A binder for this site on the RinA family phage transcriptional regulator from Weissella has a mixed surface to satisfy. Helical stretches of leucine, isoleucine, valine and phenylalanine need nonpolar cover, while the polar side chains and backbone groups around them need hydrogen-bond partners if they give up water. All structures and binding outcomes here are computer predictions, not measurements.

Target sequence: MADVLDKVLSDYFTGRLEANIKSRKMEIQYNVNRTPDENIGGGRKQNDYNNPIELRMIKEQQDEQLQNWILQKNIIDVFYPTAVDYQQRVLKARYGMHESWIDIALAEHVEIRTVIRWRDDFKDGILGHLLSTLKPMSFLGHVIDKKVAEKGA

Starting binder, a 68-residue minibinder: DEEEYKKKIKKLLKRAKKAKKKLKKAKKKGDKKKARRRFFRSAFFLIRLAQKYGSEKVLPKVKYLLSQ

Computed backbone of the complex, before any changes:
């Protein structure tokens, strides 16, 4: 659980998450632009030249992994800027630059336990929601969304 | 449908902005945690809704407004 969220944060701050999104979109676009037998065995022939664009958008929306990556990125894009400036520095240093906790603590002029606490405070705010984006979105995603809605009542 | 979706977007955006104001004003640790949870909850549902049903312009605008 914590290891999975650490992986998502690392992918975000190193740029791997954005790279994964781009790469998967390119794969989908390439498959749409090929002959019908290479796109999907059960696909229908299309009579409209604009169908490749529409088909690509449909295939992107149906791709659970791509949608999970996009959601992860969008959530962190919004939540990270609400962190205090020293939390932002710690997150970038730890997850973007892979600095040790000792080096981060020295740079911030605080104890190691303090920088770890700053990181943990940030993770606590997003942990439950990001769990739903790391698993298939079908039934489990619905269960997590319902739990969050009940908690907010 | 399209009208219901737009109403939900507006409601969630209003809730998220209100929660963000409370987060900026909160002084106690407990109040900050509560406001942050409410902001994230509203923002999460808003982003997910815009991502699933919105045009390509909706999600960037939602992210911008949430960043204010």
């Amino acid at each position: 659980m914590a290891d999975v969220l650490d992986k998502v944060l690392s992918d975000y701050f190193t740029g791997r998450l954005e790279a994964n999104i781009k790469s998967r979109k390119m794969e989908i676009q390439y498959n749409v632009n090929r002959t019908p037998d290479e796109n999907i065995g059960g696909g229908r022939k299309q009579n409209d030249y604009n169908n490749p664009i529409e088909l690509r958008m449909i295939k992107e929306q149906q791709d659970e992994q791509l949608q999970n990556w996009i959601l992860q990125k969008n959530i962190i894009d919004v939540f990270y800027p609400t962190a205090v400036d020293y939390q932002q520095r710690v997150l970038k240093a730890r997850y973007g630059m892979h600095e040790s906790w000792i080096d981060i603590a020295l740079a911030e002029h605080v104890e190691i336990r303090t920088v770890i606490r700053w990181r943990d405070d940030f993770k606590d705010g997003i942990l439950g929601h990001l769990l739903s984006t790391l698993k298939p979105m079908s039934f489990l995603g619905h269960v997590i969304d319902k739990k969050v809605a009940e908690k907010g009542a | 449908d399209e009208e219901e979706y737009k109403k939900k977007i507006k409601k969630l955006l209003k809730r998220a902005k209100k929660a963000k104001k409370k987060l900026k004003k909160a002084k106690k640790k407990g109040d900050k945690k509560k406001a942050r949870r409410r902001f994230f909850r509203s923002a999460f549902f808003l982003i997910r809704l815009a991502q699933k049903y919105g045009s390509e312009k909706v999600l960037p605008k939602v992210k911008y407004l949430l960043s204010q």

The binder's second helix supplies most of the starting contacts, with help from the third. Every replacement is in the binder, and each mutant is made from, and compared with, the best design so far.

## Mutant 1

Is F40Y with I47L an improvement? Yes, predicted binding improves, and both replacements carry forward.

Both lie in helix 2. F40 rests against target I75, F79, I126 and H129. Y40 keeps F79 and H129 and adds hydrogen bonds to T82 and the F79 backbone, so its hydroxyl plausibly suits this polar edge. L47 adds target I75 to the N74 and V78 contacts of I47. The binder also shifts, and neither replacement can take sole credit.

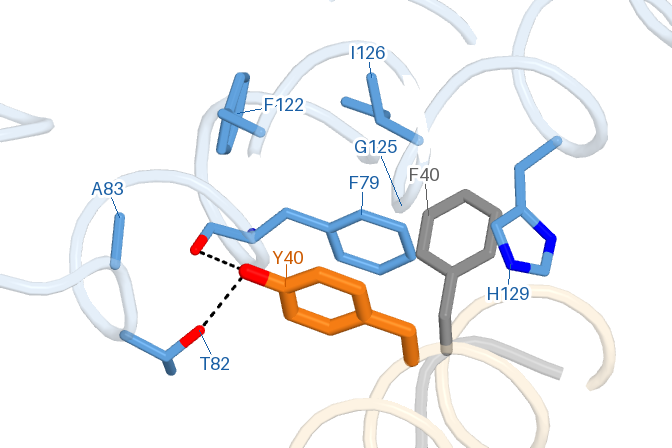
F40Y near target F79, T82 and H129, with the old side chain gray, the new one orange and target residues blue. The close-ups each come from a single predicted structure, whose polar contacts are dashed; the description keeps to bonds found in a majority of the models.

## Mutant 2

What is the verdict on L23H with K63F? Strongly unfavourable in the prediction.

L23, in helix 1, touches target T82. K63, in helix 3, forms a salt bridge with target D77 and a hydrogen bond with N74. Phenylalanine can make neither, a possible cause, but the mutant has no reliable placement and L23H may contribute.

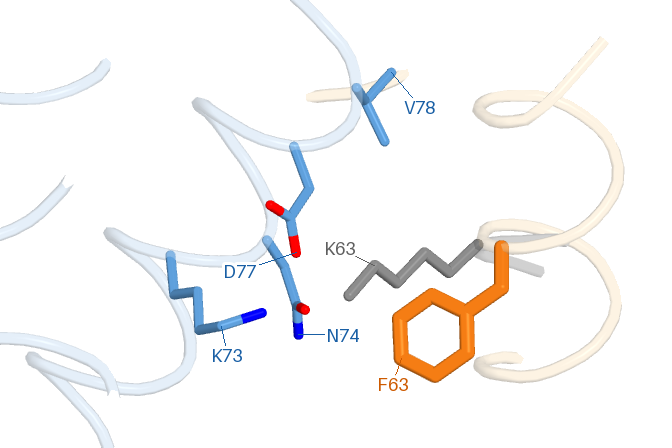
K63F, overlaid on the earlier pose, near target K73, N74 and D77.

## Mutant 3

What do K20H and Y53T do to binding? They are predicted to weaken it greatly.

K20, in helix 1, only grazes target T82, and Y53, in helix 2, makes no lasting contact. The model cannot place the mutant with confidence, and such sparse contacts do not explain why.

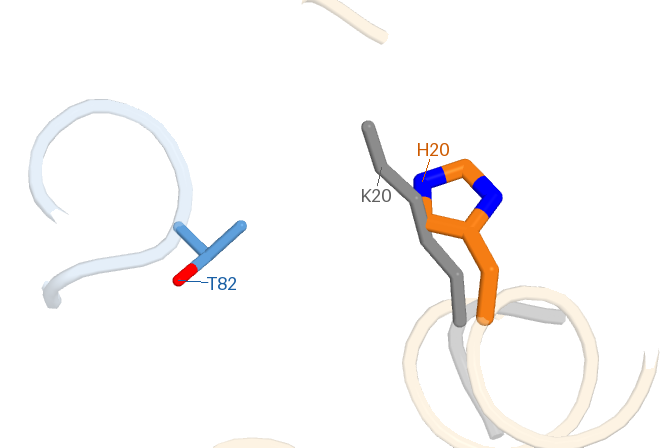
K20H, overlaid on the earlier pose, near target T82.

## Mutant 4

Does Q51Y with L59F improve on the best design so far? No, it is a large predicted step backward.

Q51, in helix 2, hydrogen-bonds with target Q61, Q67 and L71, while L59, in helix 3, brushes I70 and N74. Both become aromatic, and no dependable bound structure emerges to show which is responsible.

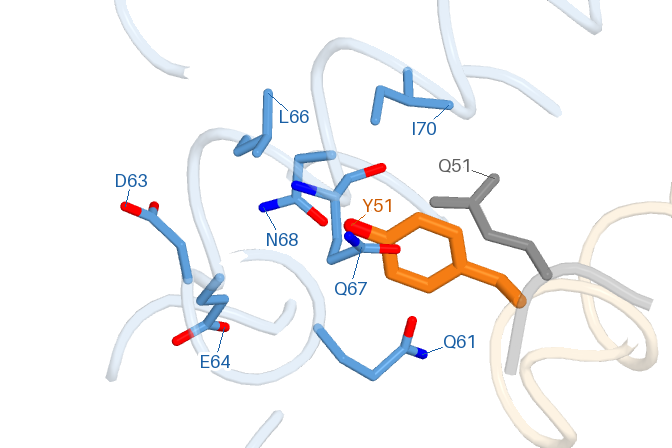
Q51Y, overlaid on the earlier pose, near target Q61, Q67 and I70.

## Mutant 5

How does A43F with L59M fare? Badly, with much weaker predicted binding.

A43, in helix 2, lies just within reach of target V78 and F79, where a ring might not fit. That remains a guess, since the mutant's placement is uncertain and L59, beside target I70 and N74, changes too.

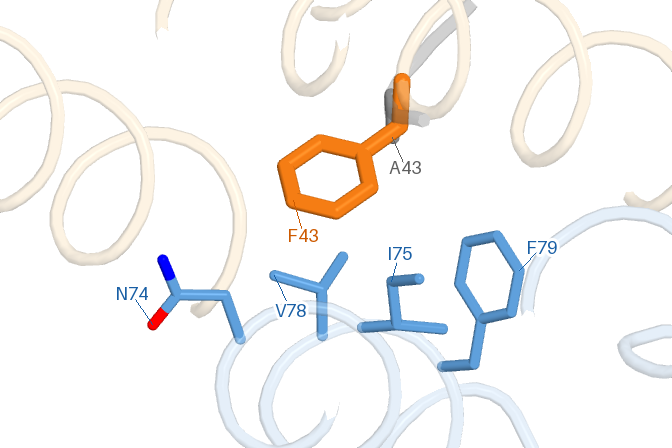
A43F near target I75, V78 and F79.

## Mutant 6

What is the effect of L47V with E56S? Predicted binding weakens sharply.

L47 nestles against target N74, I75 and V78, whereas the shorter valine only skims L71, N74 and V78. In the binder's loop, S56 loses the contact E56 makes with target M57. The binder shifts, and Y40 loses its hydrogen bond to the target F79 backbone. Shortening either side chain could be the cause.

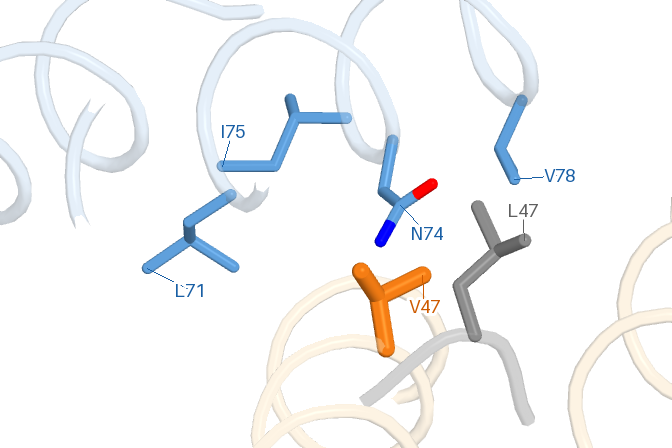
L47V near target N74, I75 and V78.

## Mutant 7

Is F44G an improvement? Yes, according to the prediction, and it carries forward.

F44, in helix 2, leans on target I75 and H129, which glycine scarcely reaches. Yet Y40 gains hydrogen bonds to target A83 and H129, and binder R36 gains contact with A83. Although glycine generally destabilises helices, removing the ring may let this one seat better.

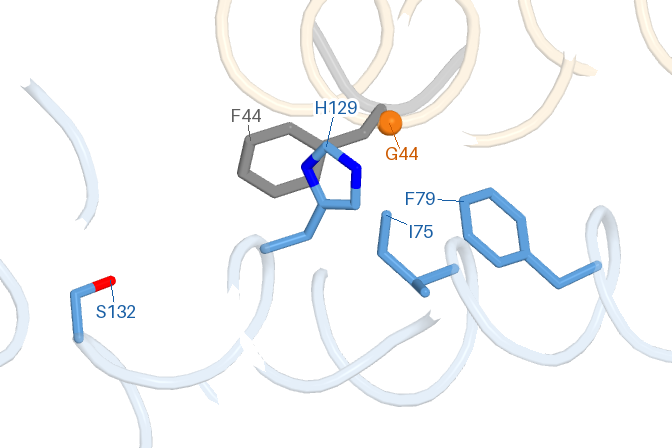
F44G near target I75, F79 and H129.

## Mutant 8

What is the verdict on Y40R? Neutral: predicted binding is about unchanged, and Y40 stays.

Arginine keeps tyrosine's contact with target F79 and its hydrogen bonds to F79, T82 and H129, though both it and binder R36 lose hold of A83. A long side chain ending in a hydrogen-bond donor seems sufficient here.

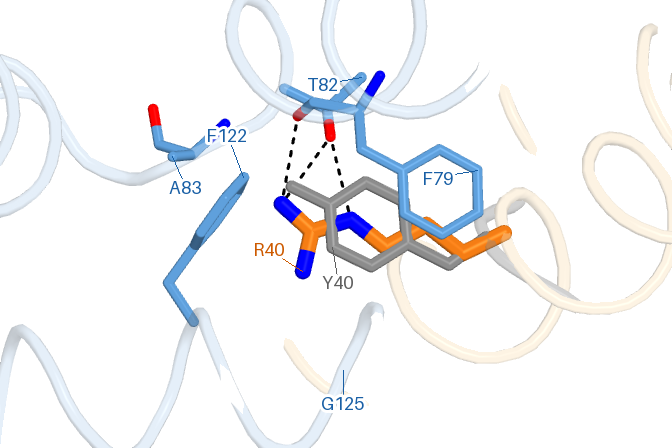
Y40R near target F79, T82 and A83.

## Mutant 9

What does K20Q do to binding? Nothing notable in the prediction, so K20 stays.

Glutamine gives up lysine's glancing contact with target T82, and Y40 now touches T82 without a hydrogen bond. The lysine appears dispensable, which points to histidine itself or Y53T as the trouble in mutant 3.

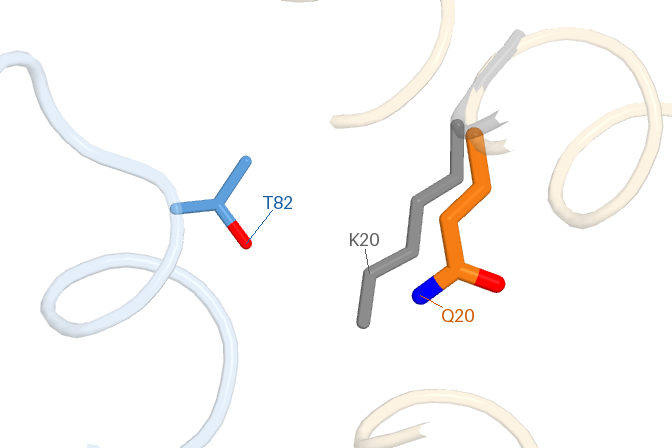
K20Q near target T82.

## Mutant 10

Does F39S with K63H beat the best design so far? No, predicted binding falls far back.

F39, in helix 2, covers target V78 and T82, which a small polar serine could hardly do. Histidine is shorter than K63 and mostly uncharged, a poorer partner for target D77. With no trustworthy placement, either loss could be responsible.

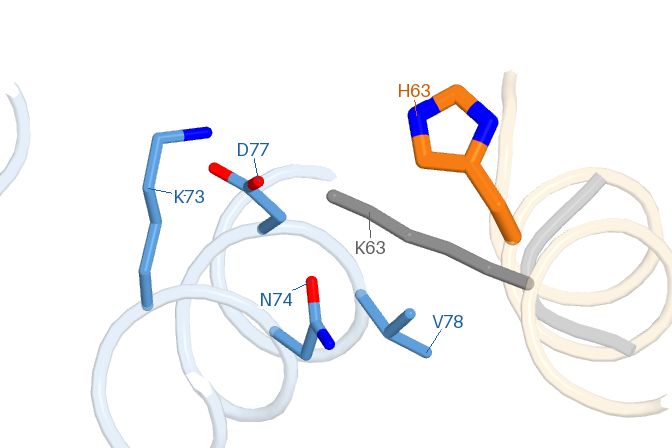
K63H, overlaid on the earlier pose, near target N74 and D77.

## Mutant 11

How do L23A and L66R fare? Unfavourably, with a large predicted loss of binding.

L23 now only brushes target T82, while L66, in helix 3, sits against V78. A charge beside that valine may be costly, but the bound arrangement is unresolved and the two replacements cannot be separated.

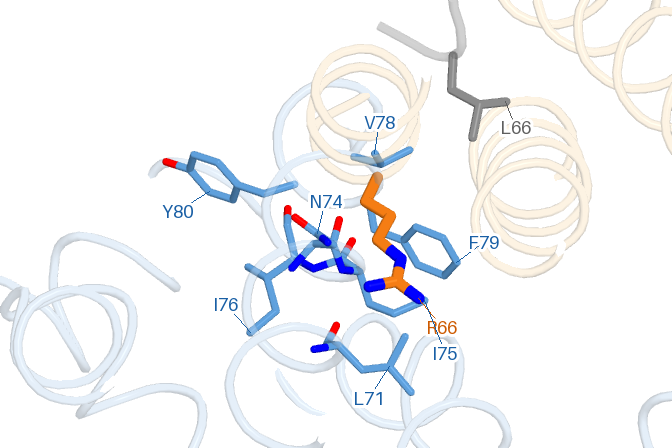
L66R, overlaid on the earlier pose, near target N74, I75 and V78.

## Mutant 12

What does Q51W do to binding? Predicted binding holds steady, and Q51 is kept.

Tryptophan retains glutamine's hydrogen bond to the target Q67 backbone, loses the others, and lies against Q67 and L71. Its broad surface may compensate. Aromatic bulk at position 51 is therefore an unlikely explanation, by itself, for mutant 4.

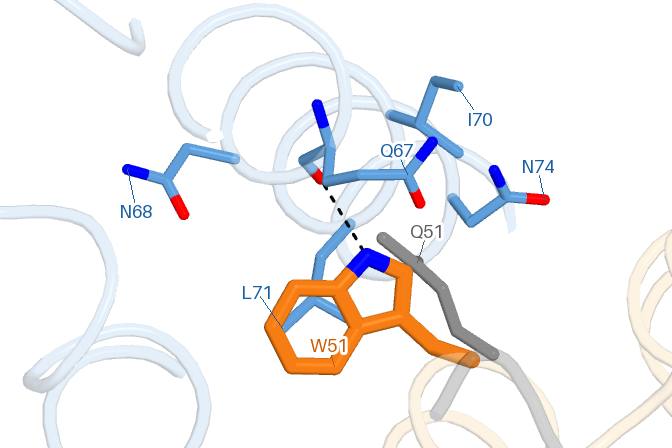
Q51W near target Q67 and L71.

## Mutant 13

Is R36K with Q51R an improvement? No, it is a major predicted setback.

R36, in helix 2, hydrogen-bonds to the target T82 backbone and rests on A83 and V84. Lysine abandons these for a hydrogen bond to Q87. R51 touches target Q67 and L71 but makes none of glutamine's hydrogen bonds. Either change could matter.

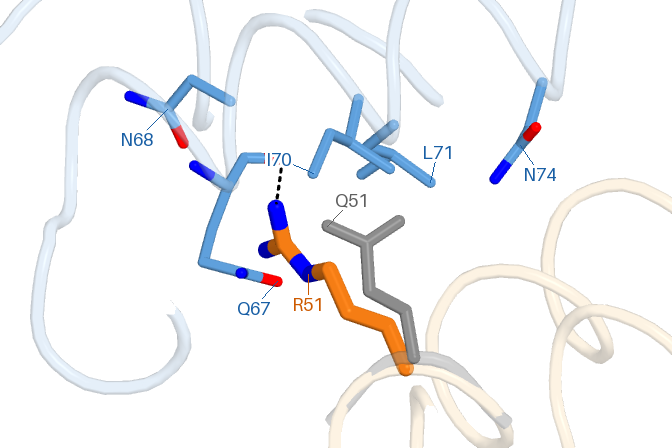
Q51R near target Q67 and L71.

## Mutant 14

What is the verdict on R36M? Very unfavourable, with far weaker predicted binding.

Methionine cannot donate arginine's hydrogen bond to the target T82 backbone, and it loses A83 and V84, merely grazing T82. As a lone replacement, it suggests that R36 anchors this end of the interface.

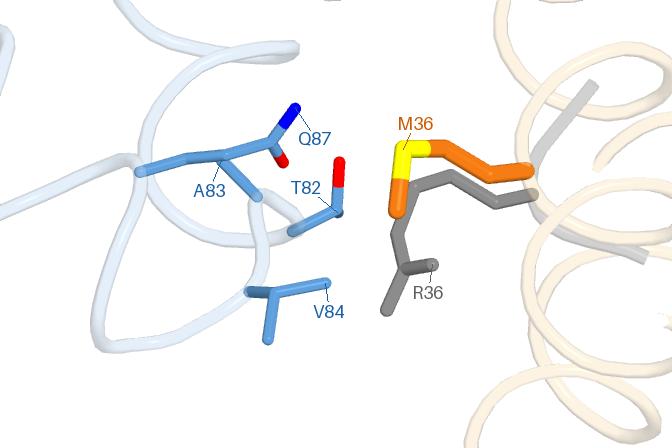
R36M near target T82, A83 and V84.

## Mutant 15

What does L66M do to binding? It weakens predicted binding greatly.

Methionine touches target V78, as leucine does. Binder R36 and Y40 lose their A83 contacts, but that also happens harmlessly in mutant 8. Leucine's branched shape may matter, though the contacts leave the drop unexplained.

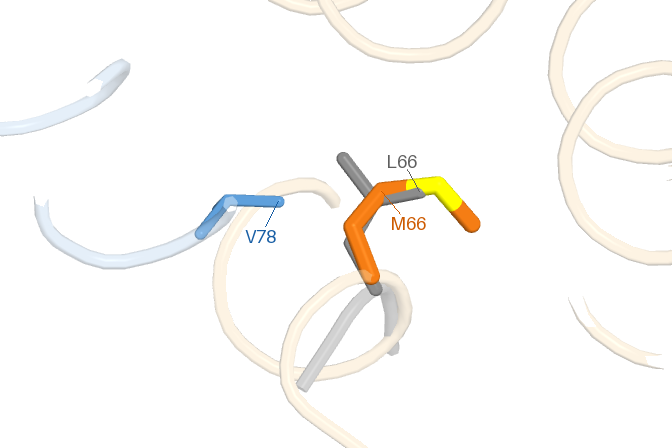
L66M near target V78.

## Mutant 16

Does R15K with R36Q improve on the best design so far? No, it is a predicted step backward.

Position 15, in helix 1, has no lasting target contact either way. Q36 keeps the hydrogen bond to the target T82 backbone but loses A83 and V84. Keeping that bond may explain why the drop is smaller than with methionine, although R15K is not tested alone.

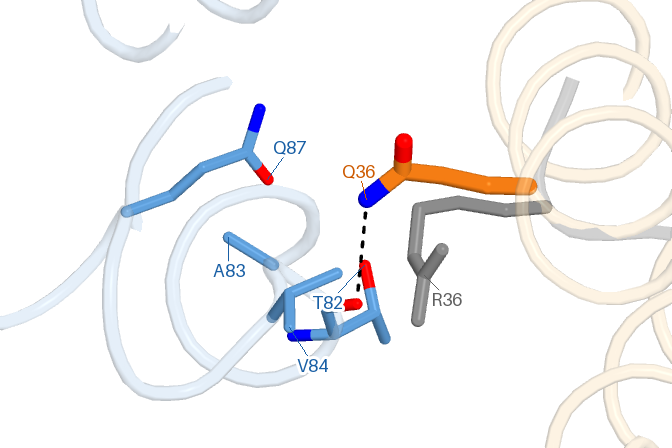
R36Q near target T82, A83 and V84.

## What the predictions favor

The best design overall is mutant 7, carrying F40Y, F44G and I47L. It is predicted to bind far better than the start, and its interface is modelled with confidence.

Final sequence: DEEEYKKKIKKLLKRAKKAKKKLKKAKKKGDKKKARRRFYRSAGFLLRLAQKYGSEKVLPKVKYLLSQ

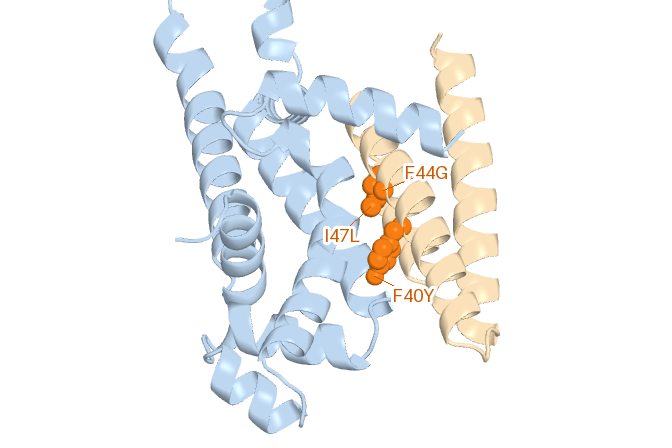
The final complex, with the target pale blue, the binder pale orange and side chains that differ from the start as orange spheres.

The predictions favor a nonpolar centre bordered by hydrogen bonds. Binder F39, L47 and L66 cover target V78, with the clearest evidence for leucine at 66. At the edge near target T82, they favor arginine at 36 and a long donor, tyrosine or arginine, at 40. Glycine is preferred to phenylalanine at 44, and glutamine or tryptophan serves at 51, beside target Q67 and L71. K63 pairs with target D77, though it is only ever changed alongside another residue.

The clearest replacements to avoid are methionine at 36 or 66. Paired replacements also caution, less conclusively, against lysine or glutamine at 36, shrinking 39 or 47, enlarging 43, and removing the charge at 63.